Client: The target is the Phytoplasma bis(5'-nucleosyl)-tetraphosphatase (symmetrical).

Target sequence: MLLTKIRQIVENKLKNFPLRLSHSLRVYRTATKLARHYRKPSLPIQIAALFHDFTKNDSFEQQKPYLTKISIIKYQKTPAIFHALSAANFLKKELGINNKIILNAIKKHVWGDIKMNYCDKIVFLSDKIEPKRNYPQRKYFEKLAYLDIHQAIYEILKNNFDYFLKKNHPLPSNYQLILESLKKDIKKKIL

Starting minibinder: MIEIKLDEDGGLGPETLYDFLDKYGEKDAKKFLEELIKKGKVPKEDQEYYRQQLKEAVEFIKSQK

This is the structural model for those sequences.
Amino acid sequence: MLLTKIRQIVENKLKNFPLRLSHSLRVYRTATKLARHYRKPSLPIQIAALFHDFTKNDSFEQQKPYLTKISIIKYQKTPAIFHALSAANFLKKELGINNKIILNAIKKHVWGDIKMNYCDKIVFLSDKIEPKRNYPQRKYFEKLAYLDIHQAIYEILKNNFDYFLKKNHPLPSNYQLILESLKKDIKKKIL
Amino acid sequence: MIEIKLDEDGGLGPETLYDFLDKYGEKDAKKFLEELIKKGKVPKEDQEYYRQQLKEAVEFIKSQK
Repeated sequence: MLLTKIRQIVENKLKNFPLRLSHSLRVYRTATKLARHYRKPSLPIQIAALFHDFTKNDSFEQQKPYLTKISIIKYQKTPAIFHALSAANFLKKELGINNKIILNAIKKHVWGDIKMNYCDKIVFLSDKIEPKRNYPQRKYFEKLAYLDIHQAIYEILKNNFDYFLKKNHPLPSNYQLILESLKKDIKKKIL
Repeated sequence: MIEIKLDEDGGLGPETLYDFLDKYGEKDAKKFLEELIKKGKVPKEDQEYYRQQLKEAVEFIKSQK
């Protein structure tokens, strides 16, 4: 009931944005494969993957009921995070999903966070490596994802960090702390 | 008649199992999974994983009430 209903809601919401819908479905399928590979609970991963971009094509005014004033002020210079926050809060408020594993994976999918569990990591990674992503390192990161999930996430975030610095694109203030947290996870090797 | 969707790798994915759970309920979903295992449709290394995922999905649905 729940997964089929969530999928139908996403399909209906995104029916006029077929590229967004196709991306969301590919992220969902990629996350399913990674969850199976790492023997992790699939249902929270699948719900978060399906829903991660639910509000990506919404205007700020459409998202605003699902954003706090504090978060709007905090992220005004990095607004790419707003759809992650508004999608998670929509899922909680309108669909009654209070599971923090799911909600946090959606909230963290843009840049990760200093503390990430298995769901956060798999959803983040699946969003970056799904088969139709168009960048030269995609197949390398995909292969690495099945060999060493923490190394894969680290290298993706490092690549993005270098790219954003080159372009003078704003980054969240904790981005380097996220990278350092992943270095520790690489040494522990525990997912 | 129940339409079975295999993933692109030719195996049963958890999405097929969850669609069946949603449509027919826990008892029939368990029977469906065990029938597919007997028919050799589920890779040996994944059989216990899917049993566990079905159990966790049922528990998740209960926790939403």

Consultant: Every structure and binding effect discussed here is a computed prediction rather than a measurement.

Client: What does Gly11Val/Gln53Asp do to the binder?

Consultant: It is predicted to be advantageous and becomes the working design. In binder helix 3, Asp53 keeps glutamine's hydrogen bond to the backbone of target Ser42 and adds one to its hydroxyl, a good partner for a carboxylate. Loop position 11 makes no lasting contact before or after, while binder Asp19 gains a salt bridge to target Arg7. The added polar contacts may help, but neither edit can take sole credit.

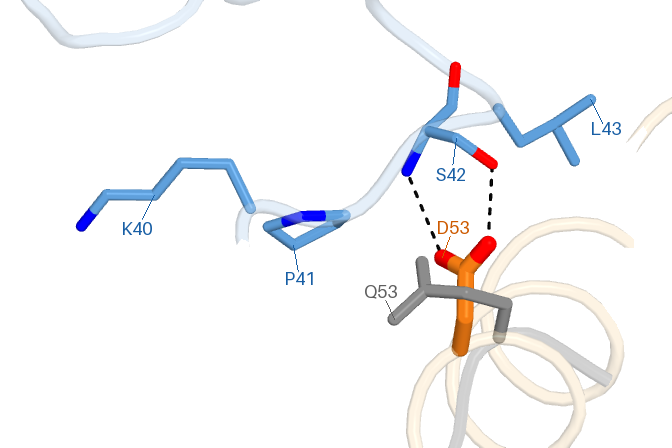
Gln53Asp beside target Lys40 to Leu43, with the old side chain gray, the new one orange and target residues blue. In every panel, a dashed line is a polar contact in that particular model; only those that persist from model to model count as bonds in the text.

Client: What about Asp19Tyr/Glu56Phe?

Consultant: The pair is predicted to be harmless but no better, so the working design stays. In helix 1, Tyr19 only grazes target Thr4, giving up aspartate's hydrogen bond to it and the salt bridge to target Arg7. In helix 3, Phe56 rests against target Pro41, as glutamate does, and also reaches Pro44. Nonpolar gains may offset polar losses.

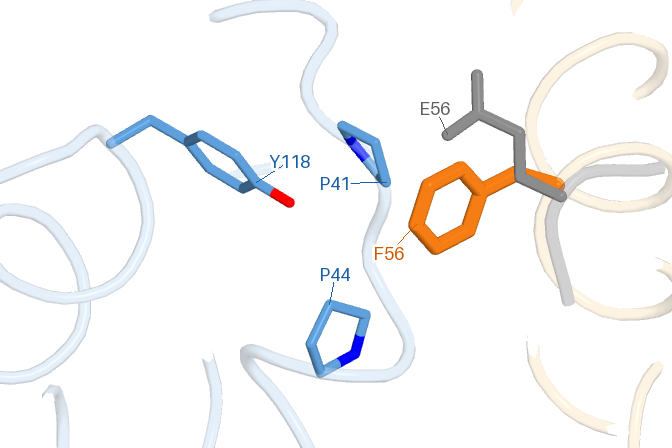
Glu56Phe with target Pro41, Pro44 and Tyr118.

Client: How does Asp46Lys/Asp53Leu fare?

Consultant: It ranks far lower. The variant cannot be placed reliably on the target, so its contacts are unknown. Lysine puts a positive charge where binder Asp46 pairs with target Arg39, and leucine's side chain cannot hydrogen-bond to target Ser42. Either change to helix 3 could be responsible.

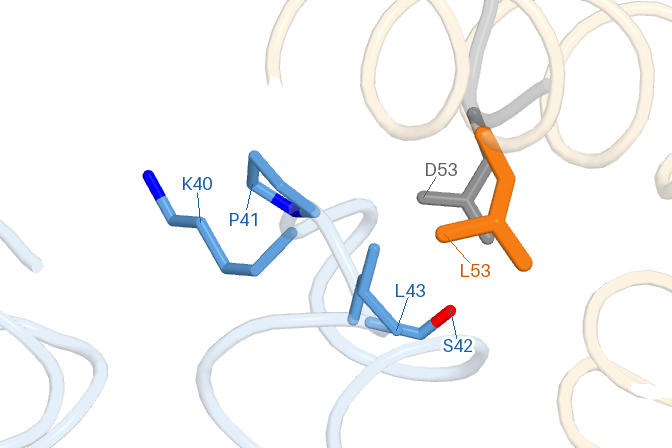
Asp53Leu, laid onto the working design's pose, near target Lys40 to Leu43.

Client: And Tyr50Trp alone?

Consultant: That is predicted to be very damaging. Tyr50, in helix 3, hydrogen-bonds to target Arg36, whereas tryptophan merely brushes Arg36 and Ser42. Binder Tyr18 also loses its contacts with target Ser42 and Leu43, suggesting that the larger ring disturbs the neighboring fit.

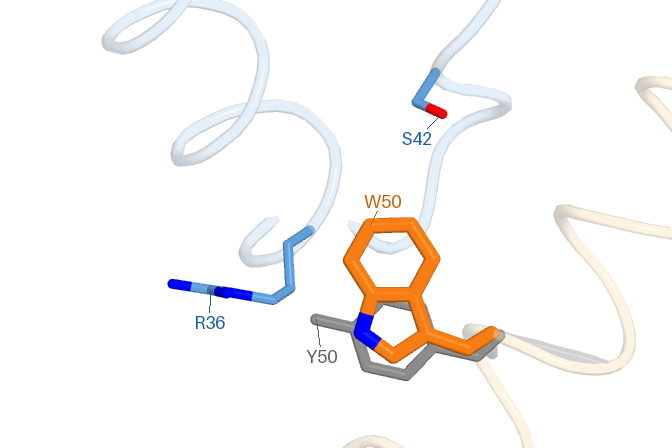
Tyr50Trp with target Arg36 and Ser42.

Client: What happens with Tyr49Trp/Tyr50Gln?

Consultant: This variant ranks much lower than the working design. Trp49 preserves tyrosine's contacts with target Arg36, Arg39 and the Lys40 backbone, but Gln50 loses the hydrogen bond to Arg36. That arginine also trades its salt bridge with binder Asp7 for one with binder Asp46. The rearrangement may be costly, though the edits' effects cannot be separated.

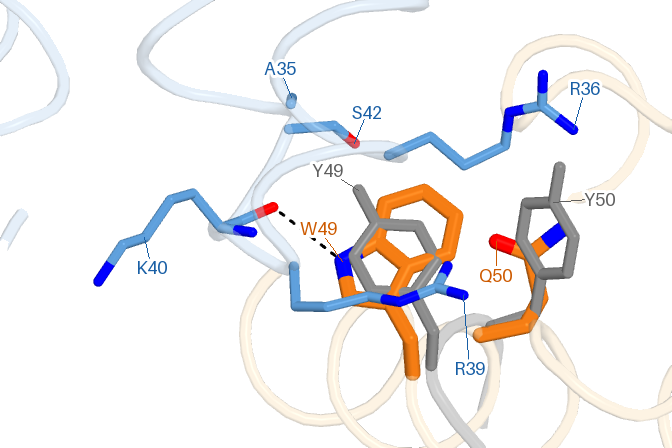
Tyr49Trp/Tyr50Gln among target Arg36, Arg39, Lys40 and Ser42.

Client: What is the prediction for Tyr18Gln/Asp53Tyr?

Consultant: It is predicted to be very harmful, and no trustworthy bound arrangement emerges. In the working design, Tyr18 of helix 1 lies against target Leu3, Leu43 and Gln46, and both it and binder Asp53 hydrogen-bond to target Ser42. Removing a ring at one position and adding one at the other plausibly spoils that shared site.

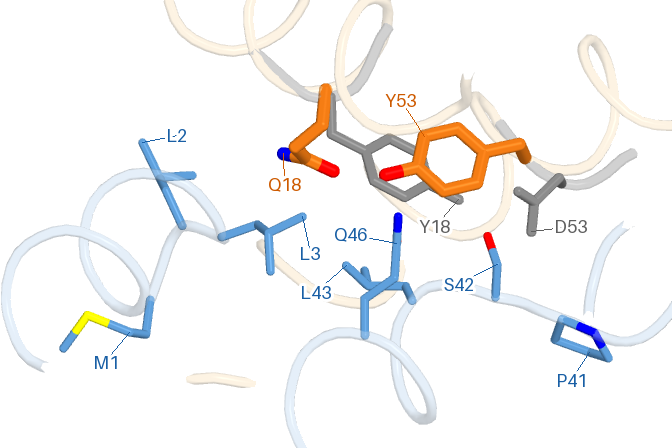
Tyr18Gln/Asp53Tyr with target Leu3, Ser42, Leu43 and Gln46.

Client: How about Asp7Leu?

Consultant: It ranks lower. This binder loop residue exchanges a salt bridge with target Arg36 for nonpolar contact with target Lys33. An acid seems better suited to this positively charged stretch of helix.

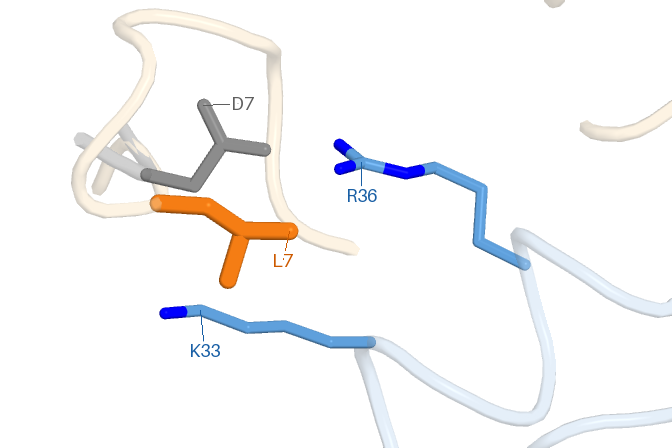
Asp7Leu with target Lys33 and Arg36.

Client: What does Tyr18Glu do?

Consultant: The edit is predicted to be severely damaging. Glutamate still touches target Leu3 but loses Leu43, Gln46 and the hydrogen bond to Ser42. A smaller, charged side chain is probably a poor cover for leucines.

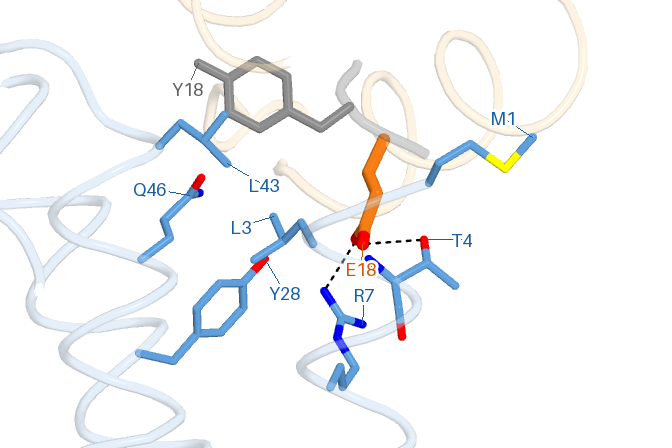
Tyr18Glu with target residues including Leu3, Leu43 and Gln46.

Client: And Glu26Leu/Asp53Gln?

Consultant: Together they are predicted to be harmful. Position 26, in binder helix 2, has no persistent target contact either way. Gln53 touches target Pro41 and keeps the bond to the Ser42 backbone, but not to its hydroxyl. Binder Tyr50 also loses its bond to target Arg36. Those losses may matter, as may placing leucine at a formerly charged position.

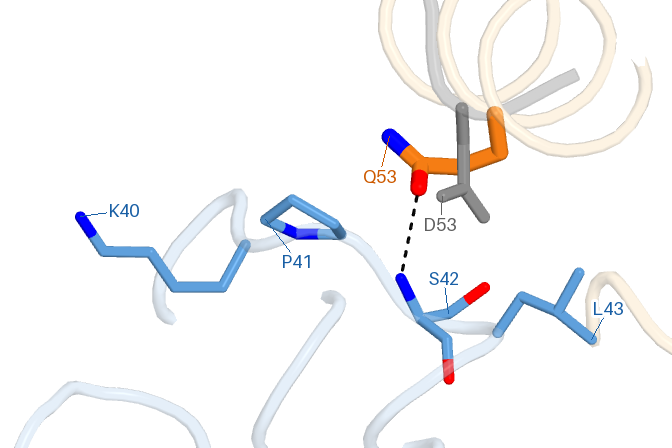
Asp53Gln near target Lys40, Pro41, Ser42 and Leu43.

Client: What about Tyr18Phe/Asp53Gln?

Consultant: This pair is predicted to be tolerated, ranking about level, and is not carried forward. Phe18 retains target Leu3 and Leu43 while losing Gln46 and the Ser42 hydrogen bond. Gln53 again bonds only to the backbone of target Ser42, and binder Asp9 gains a salt bridge to target Lys33. Set beside Tyr18Glu, this suggests that the ring matters more than its hydroxyl. It also shows that glutamine can serve at binder position 53 in some settings.

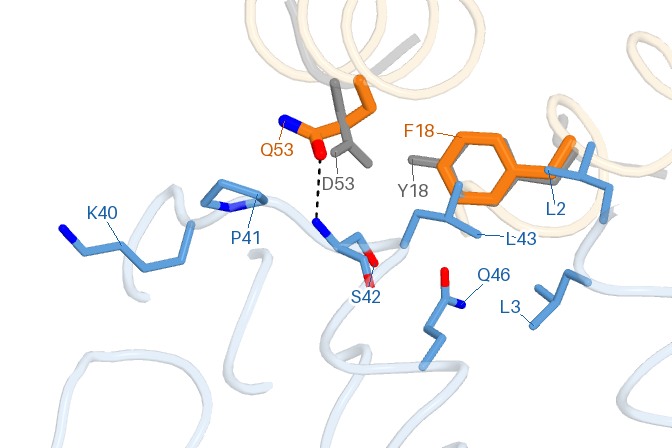
Tyr18Phe/Asp53Gln with target Leu3, Pro41, Ser42, Leu43 and Gln46.

Client: Where does Glu15Arg/Tyr50Phe rank?

Consultant: It ranks lower. Glu15, in helix 1, leans on and hydrogen-bonds to target Tyr28, while arginine finds no stable partner. Phe50 stays against target Arg36 but lacks the hydroxyl to bond with it, and binder Asp19 loses its bridge to target Arg7. Either edit could account for the decline.

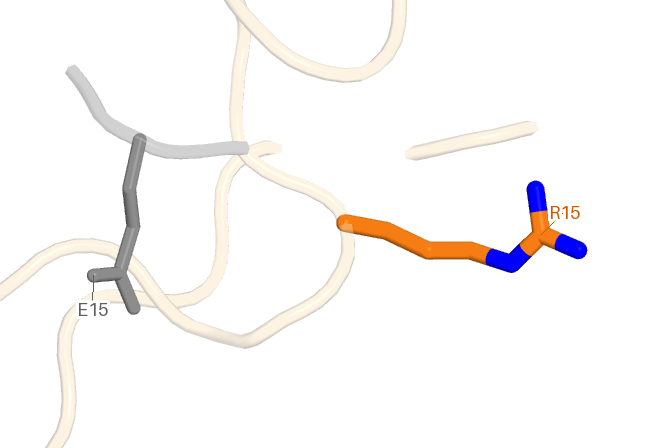
Glu15Arg, with the old binder laid onto the new pose and no target residue close enough to draw.

Client: What happens with Gly13Leu?

Consultant: It ranks far higher and becomes the working design, joining Gly11Val/Gln53Asp. Glycine offers no regular contact from this loop, whereas leucine settles against target Arg29, whose long side chain has a nonpolar stem. Binder Val11 now meets target Arg36, and binder Glu15 bonds to target Gln46. Binder Tyr18 moves its hydrogen bond from target Ser42 to the Leu43 backbone and leaves Gln46, while binder Asp19 loses target Arg7. The benefit may come from the new packing and from a less flexible loop.

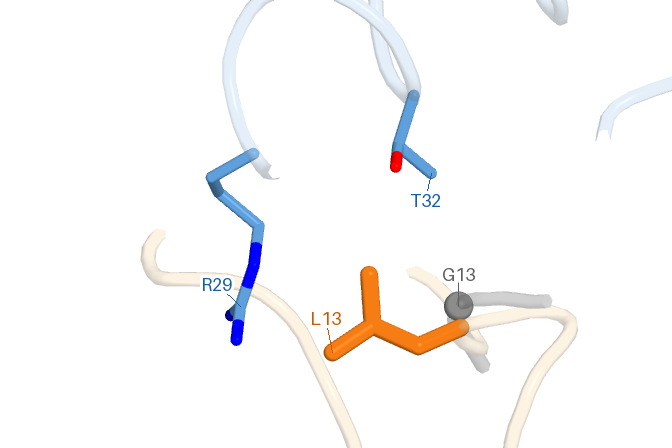
Gly13Leu with target Arg29 and Thr32.

Client: How does Val11Glu/Ala57Phe compare with that?

Consultant: It is predicted to be strongly harmful. Glu11 keeps contact with target Arg36 and adds a salt bridge, and in helix 3 Phe57 presses on target Leu43, which alanine scarcely reaches. However, binder Tyr18 loses its hold on Leu43, and binder Phe60 loses target Ile47. The new ring may displace more useful contacts, although it is not tested alone.

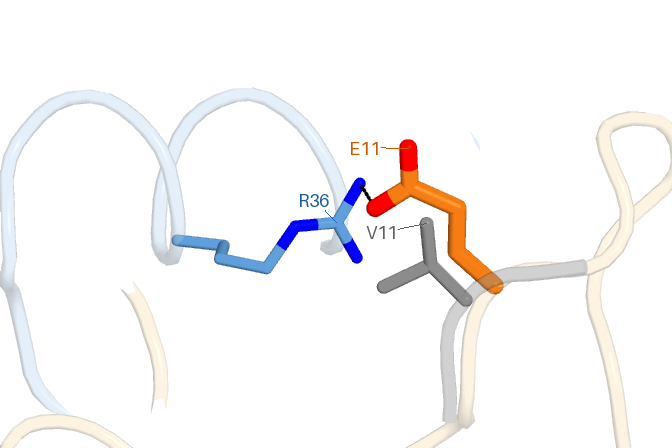
Val11Glu with target Arg36.

Client: And Leu13Ile/Asp53Gln?

Consultant: That variant ranks far lower. Ile13 touches target Thr32 instead of Arg29. Position 53 bonds to the backbone of target Ser42 with either side chain, but binder Pro14 loses Ser42 and binder Tyr18 loses its bond to target Leu43. Isoleucine branches nearer the backbone and may seat the loop differently, though Gln53 may contribute too.

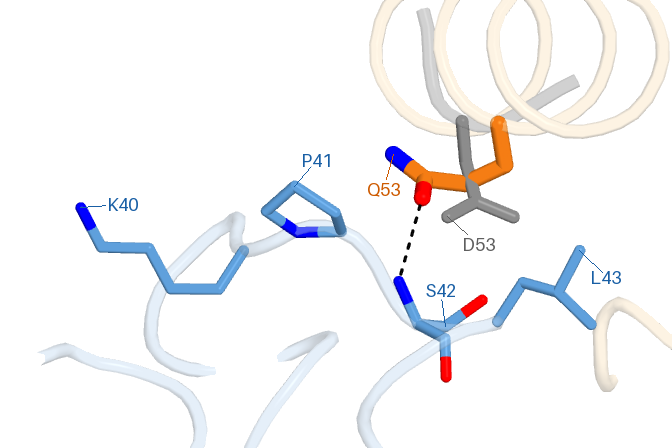
Asp53Gln beside target Lys40 to Leu43.

Client: What does Tyr49Leu do?

Consultant: It is predicted to be highly damaging. Leucine still lies against target Arg36, Arg39 and Lys40, but cannot make tyrosine's hydrogen bonds to the Lys40 backbone and Ser42. Binder Val11 and Pro14 lose contacts as well. Nonpolar bulk alone appears insufficient at this helix 3 position.

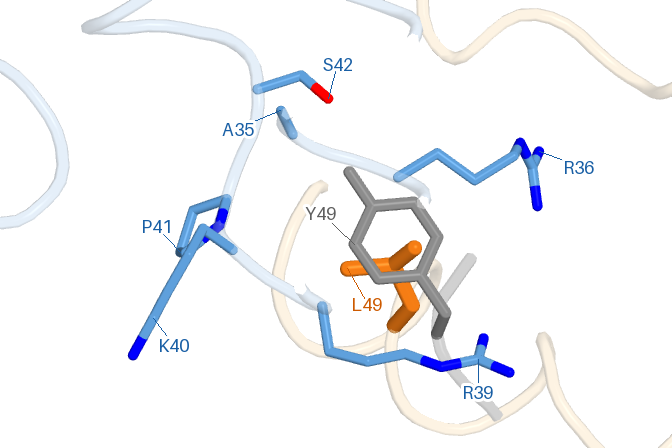
Tyr49Leu among target Arg36, Arg39, Lys40 and Ser42.

Client: How about Leu13Val?

Consultant: Valine ranks lower. It loses target Arg29 without finding another partner, and binder Tyr18 loses its bond to the backbone of target Leu43. Since valine should also stiffen the loop, leucine's reach probably matters.

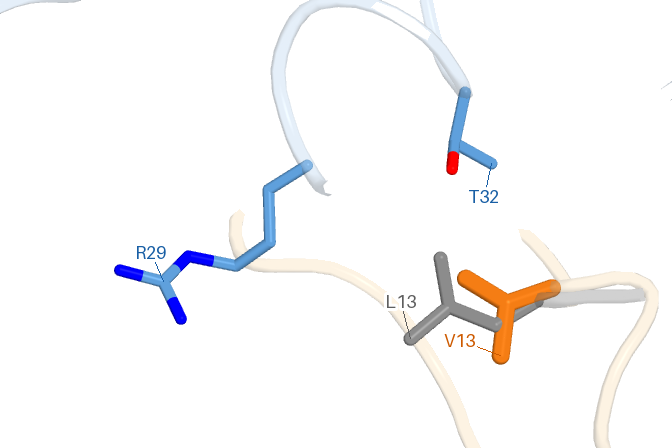
Leu13Val with target Arg29 and Thr32.

Client: Which design is best overall?

Consultant: The one carrying Gly11Val/Gly13Leu/Gln53Asp, which ranks far higher than the start and has a confidently predicted interface.

Final sequence: MIEIKLDEDGVLLPETLYDFLDKYGEKDAKKFLEELIKKGKVPKEDQEYYRQDLKEAVEFIKSQK

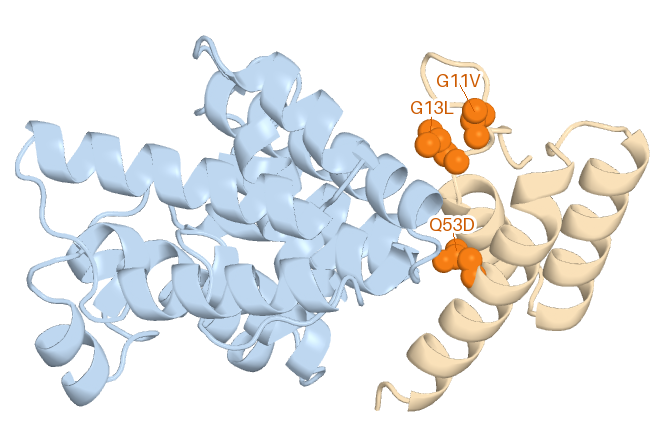
The final complex, with the target pale blue, the binder pale orange and the side chains of Gly11Val/Gly13Leu/Gln53Asp as orange spheres.

Client: What does this target want from a binder?

Consultant: The predictions favor leucine at binder position 13, reaching target Arg29, and an aromatic ring at 18, covering target Leu3 and Leu43. They favor tyrosine at 49, combining packing with hydrogen bonds around target Lys40 and Ser42. Tyrosine is also preferred at 50, though it has no steady contact in the final model.

Acids at binder positions 7 and 46 complement target Arg36 and Arg39, and binder Glu15 bonds to target Tyr28 and Gln46, but only position 7 is tested alone. Position 53 appears to suit a polar partner for target Ser42, with aspartate the safer choice. Binder Phe60 covers a largely nonpolar patch including target Leu2, Leu43 and Ile47, but is never varied.

The predictions argue against valine or glycine at binder position 13, glutamate at 18, leucine at 7 or 49, and tryptophan at 50. Paired edits also cast doubt on isoleucine at 13, positive charge at 15 or 46, and bulky hydrophobic residues at 53 or 57.